# Substitutions in a nanobody designed against an AMIN domain-containing protein

The target is an AMIN domain-containing protein from unclassified Candidatus Rokubacteria.

Target sequence: MAYKSFALDKPSRVVVDFERAQLAMADDDTIEVGNAILRRIRSSQSSPTSVRVVLDLARPRPFWIEPQAEGVVIHLGAARRP

Starting nanobody, numbered sequentially along the chain: EVQLQASGGGFVQPGGSLRLSCAASGATFGYNRIGWFRQAPGKEREFVSAIVNGIVIIHYYADSVKGRFTISRDNSKNTVYLQMNSLRAEDTATYYCAWKGYDDSGEATDYWGQGTQVTVSS

Predicted complex (target, then binder):
Amino acid sequence: MAYKSFALDKPSRVVVDFERAQLAMADDDTIEVGNAILRRIRSSQSSPTSVRVVLDLARPRPFWIEPQAEGVVIHLGAARRP
Amino acid sequence: EVQLQASGGGFVQPGGSLRLSCAASGATFGYNRIGWFRQAPGKEREFVSAIVNGIVIIHYYADSVKGRFTISRDNSKNTVYLQMNSLRAEDTATYYCAWKGYDDSGEATDYWGQGTQVTVSS
Repeated sequence: MAYKSFALDKPSRVVVDFERAQLAMADDDTIEVGNAILRRIRSSQSSPTSVRVVLDLARPRPFWIEPQAEGVVIHLGAARRP
Repeated sequence: EVQLQASGGGFVQPGGSLRLSCAASGATFGYNRIGWFRQAPGKEREFVSAIVNGIVIIHYYADSVKGRFTISRDNSKNTVYLQMNSLRAEDTATYYCAWKGYDDSGEATDYWGQGTQVTVSS
């Protein structure tokens, strides 16, 4: 699955854009996590063929993305990938 | 109804390692979160690490354990693991597995397992 990712500040966010992707549900979604590390997860169909996932963070944190056969795993607060 | 069984605790010297397991039973659907909290005697319960299962999978960690603990999930099972390396005396606590699920209306339901003791001592 093709993707791009980046971090933004003010407010702290991690953004992951998936190409050639469709949300399984028809509508955009927000999950309130409410944690001091990860506040919420937002997803939207950003174009007819692209999905944007945003992780709202309480403050800037390192992250890395592990590709999987079935998508990706986003690691927040981990020191580094091996 | 979700039931959680936590295991893998024990005694270990500083610098050692332990692997905790949390087996969940009872069907889970939609978005959910499963992870670990810990509580030492006389202290407030604190978040350790969790996995969010949704449109993406997110592993996240408390600052106090980053770089030392790794959370993982067996994709073929409802089992979450916490690999704890470079253990320190301050990691001594009862570790609890917790699960939170969300229904179609976004309402959350929480379940907690019984704890497993981790003791890090010389």

All structures, and all verdicts on whether a substitution strengthens, weakens or maintains binding, come from computation rather than measurement.

## Step 1: tyrosine 102 to asparagine

Changing tyrosine 102 to asparagine in the binder's CDR3 loop is predicted to leave the stability of the complex essentially unchanged. Tyr102 rests against target Ile31 and hydrogen-bonds to the backbone of target Glu32, whereas the shorter asparagine makes no lasting contact. Those interactions appear dispensable. The starting sequence remains the best design so far.

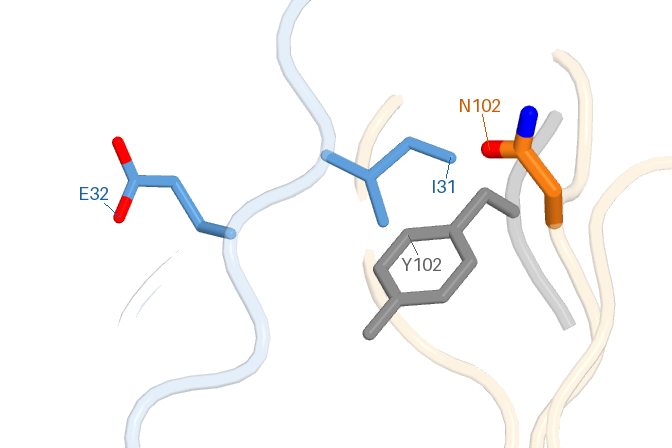
Tyrosine 102 to asparagine near target Ile31 and Glu32, with the old side chain in gray, the new one in orange and target residues in blue. In every panel, a dashed line is a polar contact in that particular model; the text goes by what most predictions agree on, which may be fewer bonds.

## Step 2: lysine 100 to arginine

Lysine 100 to arginine, also in CDR3, has no appreciable predicted effect. The lysine does not engage the target, and the arginine only grazes target Glu32 and Val33. Meanwhile, binder Arg33 loses its hold on target Val33, and binder Tyr60 parts from target Asn35. Lys100 is retained.

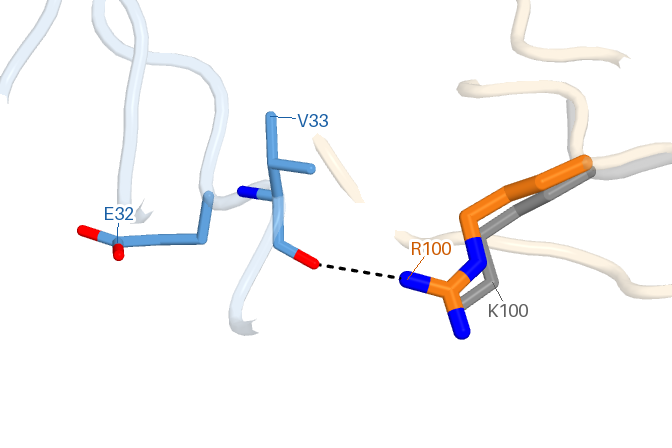
Lysine 100 to arginine, with target Glu32 and Val33.

## Step 3: phenylalanine 29 to serine and isoleucine 55 to leucine

Together, phenylalanine 29 to serine in CDR1 and isoleucine 55 to leucine in CDR2 are predicted to stabilize the complex. Neither residue at binder position 29 contacts the target consistently. At binder position 55, isoleucine touches target Leu23 and Ser43, while leucine settles against target Val53. Binder Ile57 gains a backbone hydrogen bond to target Val72, and binder Arg33 releases target Val33.

CDR2 may sit better against the target's strands, but neither substitution can be credited alone. Both enter the best design so far.

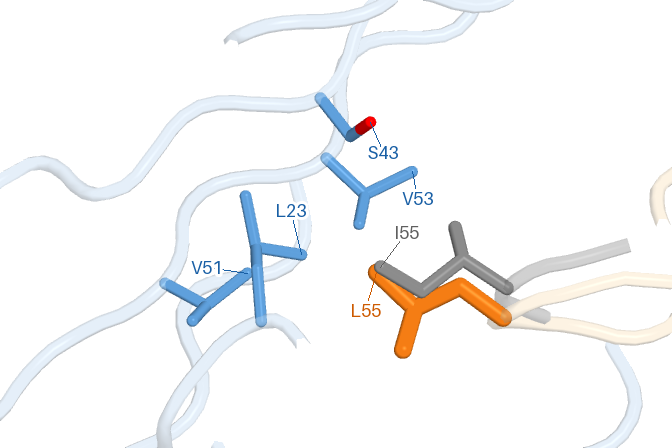
Isoleucine 55 to leucine, with target Leu23, Ser43, Val51 and Val53.

## Step 4: valine 56 to leucine

A large destabilization is predicted for valine 56 to leucine in CDR2. The valine nestles among target Phe18, Val53, Val72 and Ile74, and leucine keeps these partners except Val72. Binder Leu55 shifts from target Val53 to Leu23, and binder Ile57 loses its backbone bond to target Val72. The longer, differently branched side chain probably fits this hydrophobic site poorly and disturbs its neighbors. Val56 stays.

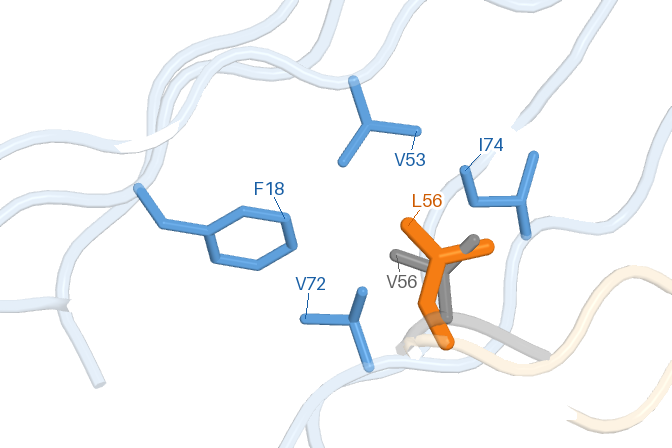
Valine 56 to leucine, with target Phe18, Val53, Val72 and Ile74.

## Step 5: isoleucine 58 to asparagine

Isoleucine 58 to asparagine in CDR2 is predicted to destabilize the complex severely. Ile58 lies in an aliphatic cluster formed by the target's Leu38, Ile41, Leu55 and Ile74. The variant cannot be placed reliably on the target, so its contacts are unknown. A likely difficulty is that an amide would give up water here without finding hydrogen-bond partners. The substitution is dropped.

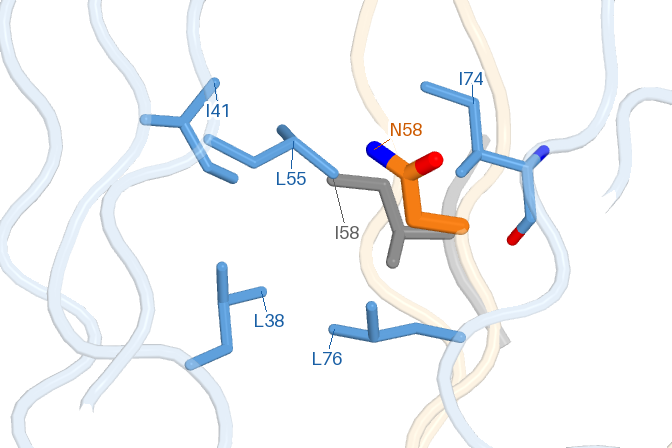
Isoleucine 58 to asparagine, with the variant overlaid on the earlier design's pose near target Leu38, Ile41, Leu55 and Ile74.

## Step 6: isoleucine 58 to tyrosine

With isoleucine 58 to tyrosine, the predicted complex is also far less stable, and again no trustworthy binding arrangement emerges. Tyrosine offers ample nonpolar surface, but its rigid ring and hydroxyl may be hard to accommodate among the aliphatic target side chains that surround isoleucine. Ile58 is kept.

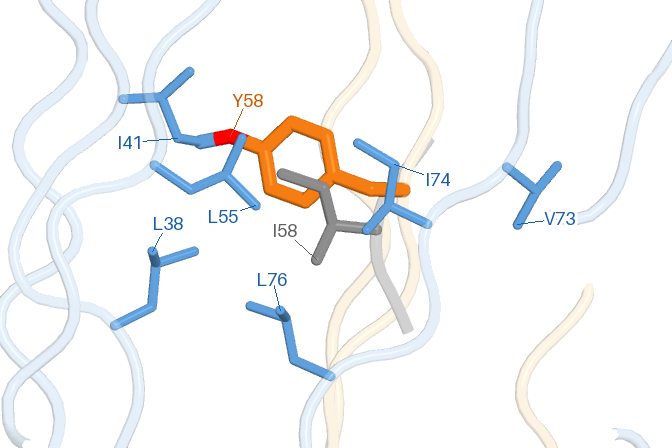
Isoleucine 58 to tyrosine, with target Leu38, Ile41, Leu55 and Ile74.

## Step 7: isoleucine 58 to phenylalanine

Isoleucine 58 to phenylalanine is predicted to destabilize the complex sharply. The ring retains target Leu38 and Ile74 and reaches target Leu76, but misses the target's Ile41 and Leu55. Binder Tyr60 loses target Leu38, and binder Leu55 moves from target Val53 to Val51.

Since phenylalanine has no polar group, hydrophobicity alone seems insufficient. The substitutions here suggest a site that needs both nonpolar chemistry and a compact shape. The best design so far is unchanged.

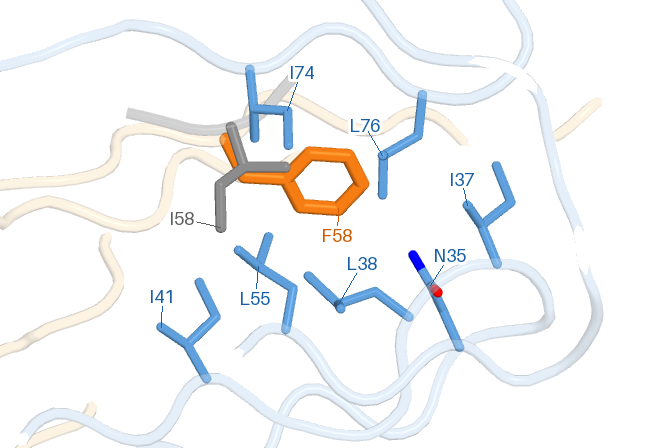
Isoleucine 58 to phenylalanine, with target Leu38, Ile41, Leu55, Ile74 and Leu76.

## Step 8: valine 52 to threonine

The prediction for valine 52 to threonine in CDR2 is a major loss of stability. Valine leans on target Ile41, while the variant has no dependable modelled position on the target. Threonine has nearly the same shape but trades a methyl group for a hydroxyl, so the likely cost is polarity close to the backbone, where nonpolar surface previously met Ile41. Threonine is not adopted.

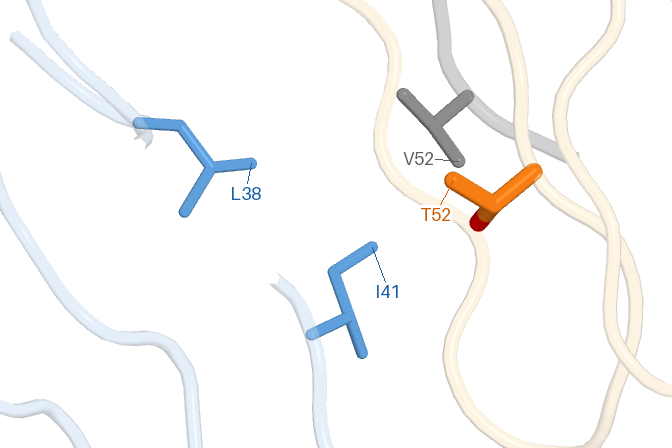
Valine 52 to threonine, with target Leu38 and Ile41.

## Step 9: isoleucine 57 to valine

Predicted stability holds steady with isoleucine 57 to valine in CDR2. Both residues touch target Val73 and form backbone hydrogen bonds with target Val72 and Ile74, as in a β-sheet pairing. Isoleucine's extra carbon apparently adds little. With no gain from valine, Ile57 stays.

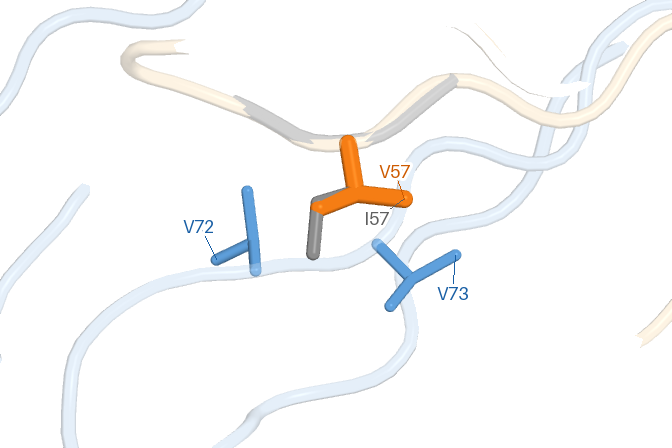
Isoleucine 57 to valine, with target Val72 and Val73.

## Step 10: isoleucine 57 to leucine

Isoleucine 57 to leucine is predicted to destabilize the complex greatly. The backbone bonds and the contact with target Val73 all persist, and only binder Tyr102 loses a partner, target Ile31. The contacts therefore do not explain the result. One possibility is that isoleucine and valine, which branch at the β-carbon, support an extended strand better than leucine does. Leucine is discarded.

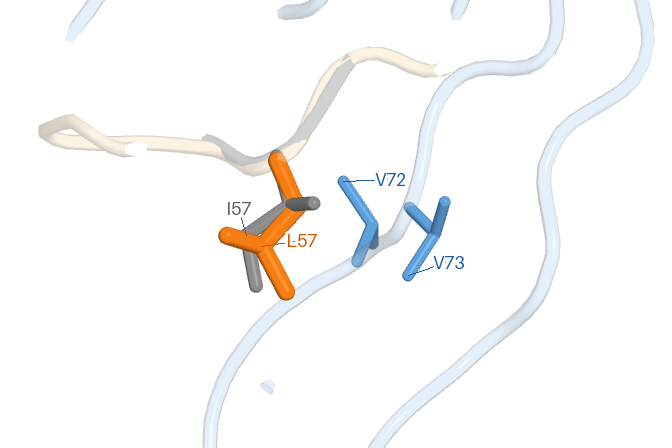
Isoleucine 57 to leucine, with target Val72 and Val73.

## Step 11: tyrosine 31 to arginine

In CDR1, tyrosine 31 to arginine is predicted to stabilize the complex. In the best design so far, the tyrosine lies against target Ile31 and Ile41. Arginine gives up Ile41, keeps Ile31 and reaches target Asp29, forming a salt bridge. Binder Leu55 also picks up target Leu23.

Arginine plausibly suits this spot because its hydrocarbon stem covers a nonpolar residue while its positive tip meets an acidic one. Arg31 is carried forward.

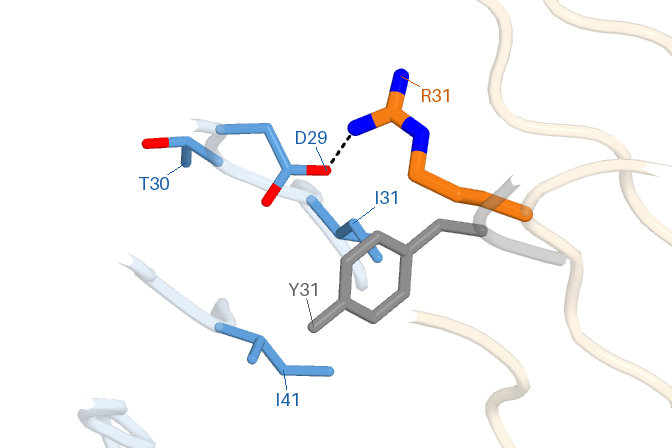
Tyrosine 31 to arginine, with target Asp29, Ile31 and Ile41.

## Step 12: valine 56 to isoleucine and tyrosine 102 to aspartate

Combining valine 56 to isoleucine with tyrosine 102 to aspartate is predicted to destabilize the complex. Ile56 keeps valine's contacts with target Phe18 and Val53 and adds target Ile74, while Asp102 abandons target Ile31. Binder Arg33 regains target Val33, and binder Phe47 meets target Asn35 as binder Tyr60 loses its hydrogen bond to that residue.

The cause could be crowding at position 56, or a negative charge at position 102 near the target's acidic Glu32. This step cannot separate them, and neither substitution is kept.

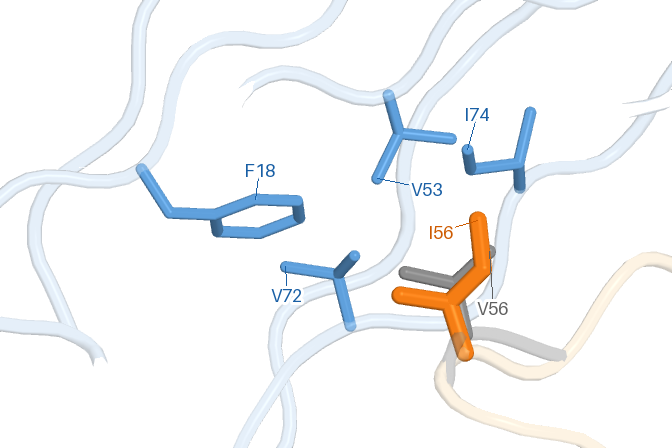
Valine 56 to isoleucine, with target Phe18, Val53, Val72 and Ile74.

## Step 13: arginine 31 to lysine

Arginine 31 to lysine makes little predicted difference. Lysine preserves the salt bridge to target Asp29 and the contact with target Ile31, adding a salt bridge to target Asp27 and a hydrogen bond to the backbone of target Ala26. Elsewhere, binder Lys66 comes near the like-charged target Arg59, which may offset these additions. Either long, positive side chain seems suitable, and Arg31 remains.

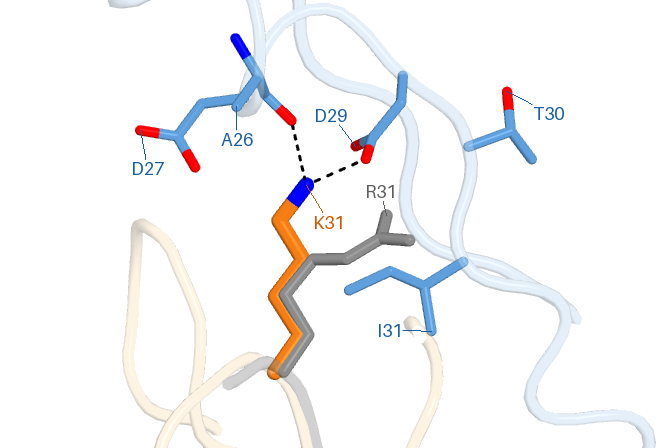
Arginine 31 to lysine, with target Ala26, Asp27, Asp29 and Ile31.

## Step 14: tyrosine 102 to leucine

The complex is predicted to be about equally stable after tyrosine 102 to leucine. Leucine takes over the ring's contact with target Ile31. As with asparagine earlier, the result suggests that this CDR3 position does not need an aromatic side chain. The best design so far keeps Tyr102.

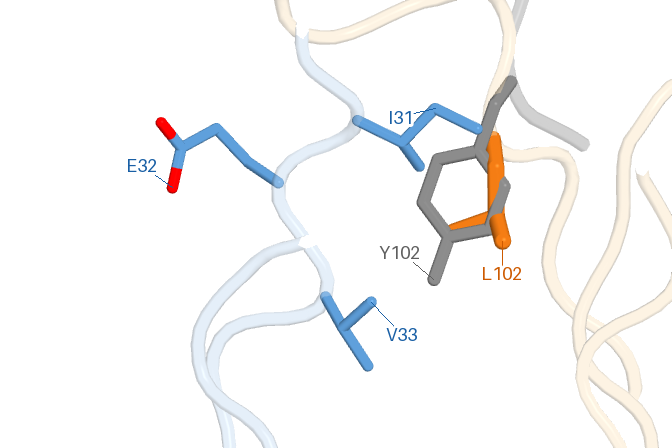
Tyrosine 102 to leucine, with target Ile31, Glu32 and Val33.

## Step 15: valine 52 to tyrosine

Valine 52 to tyrosine is predicted to stabilize the complex. Both residues contact target Ile41. Binder Phe47 gains target Asn35, while binder Tyr60 loses its hydrogen bond to it, an exchange that does not clearly explain the benefit.

The broad ring may cover Ile41 more fully. Unlike threonine, tyrosine carries its hydroxyl far from the backbone, where it could remain exposed to water. Tyr52 joins the best design so far.

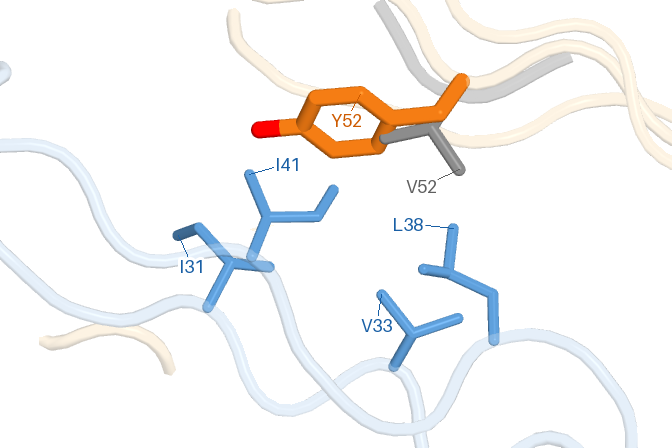
Valine 52 to tyrosine, with target Ile31, Val33, Leu38 and Ile41.

## Step 16: leucine 55 to isoleucine and aspartate 104 to tyrosine

Leucine 55 to isoleucine in CDR2, paired with aspartate 104 to tyrosine in CDR3, is predicted to be roughly neutral. Binder Leu55 touches target Leu23, and isoleucine extends this to target Asp27 and Val53. Neither residue at binder position 104 stays in touch with the target, and binder Lys66 approaches the positive target Arg59. Position 55 may accept either isomer, although opposing effects could cancel. The pair is not retained.

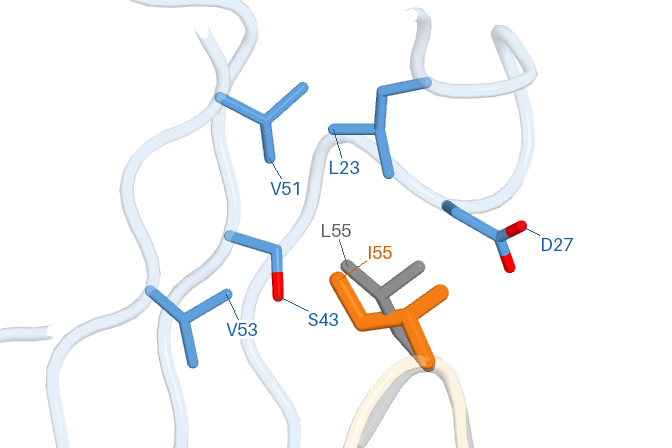
Leucine 55 to isoleucine, with target Leu23, Asp27, Ser43 and Val53.

## Step 17: isoleucine 57 to threonine

Isoleucine 57 to threonine leaves predicted stability much as it was. Threonine maintains the contact with target Val73 and the backbone bond to target Ile74, and adds a backbone bond to target Val72. It is polar but β-branched, supporting the inference that branching matters more here than hydrophobicity. Ile57 is retained.

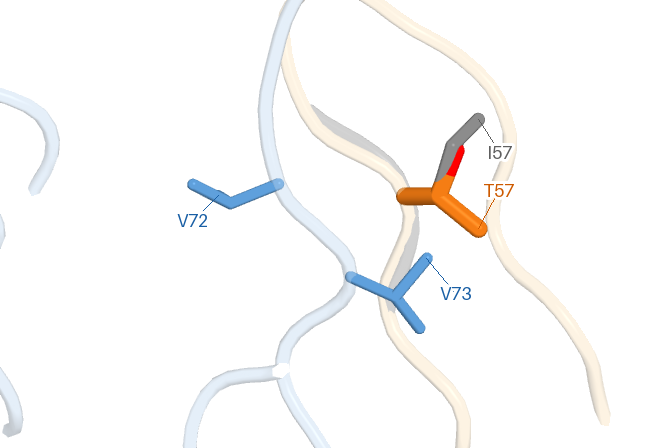
Isoleucine 57 to threonine, with target Val72 and Val73.

## The final design and what the target favors

The best design overall comes from step 15 and carries Ser29, Arg31, Tyr52 and Leu55. It is predicted to form a much more stable complex than the starting nanobody, and its interface is modelled with confidence.

Final sequence: EVQLQASGGGFVQPGGSLRLSCAASGATSGRNRIGWFRQAPGKEREFVSAIYNGLVIIHYYADSVKGRFTISRDNSKNTVYLQMNSLRAEDTATYYCAWKGYDDSGEATDYWGQGTQVTVSS

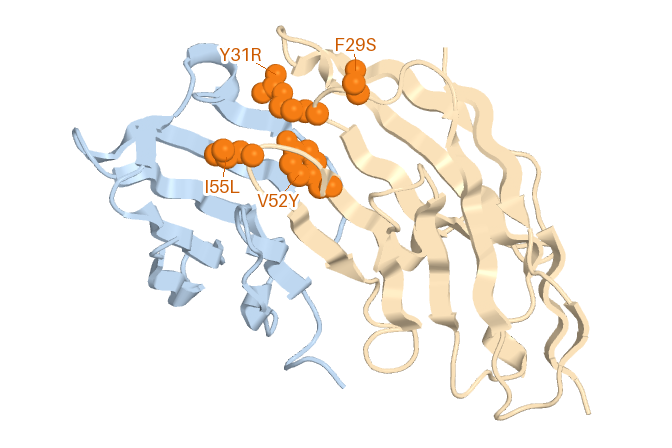
The final complex, with the target in pale blue, the binder in pale orange and side chains that differ from the start as orange spheres.

The predictions favor an interface built on CDR2, with the backbone of binder residues 57 and 59 pairing with target Ile74 and Leu76. Binder Val56 and Ile58 supply compact aliphatic side chains to the hydrophobic surface around target Phe18, Leu38, Ile41, Val53 and Ile74. Position 57 favors a β-branched residue, position 55 appears to accept leucine or isoleucine, and position 52 does best with tyrosine against target Ile41.

Beside this core, the predictions favor arginine or lysine at binder position 31, facing target Asp29. In the framework, Phe47 and Tyr60 cover the target loop around Asn35 and Ile37, and Asp63 forms salt bridges with target Arg59 and Arg61, though these binder positions are not varied. Binder position 102 tolerates asparagine or leucine.

The substitutions to avoid, according to the predictions, are threonine at binder position 52, leucine at 56 or 57, asparagine or an aromatic ring at 58, and the combination of Ile56 with Asp102.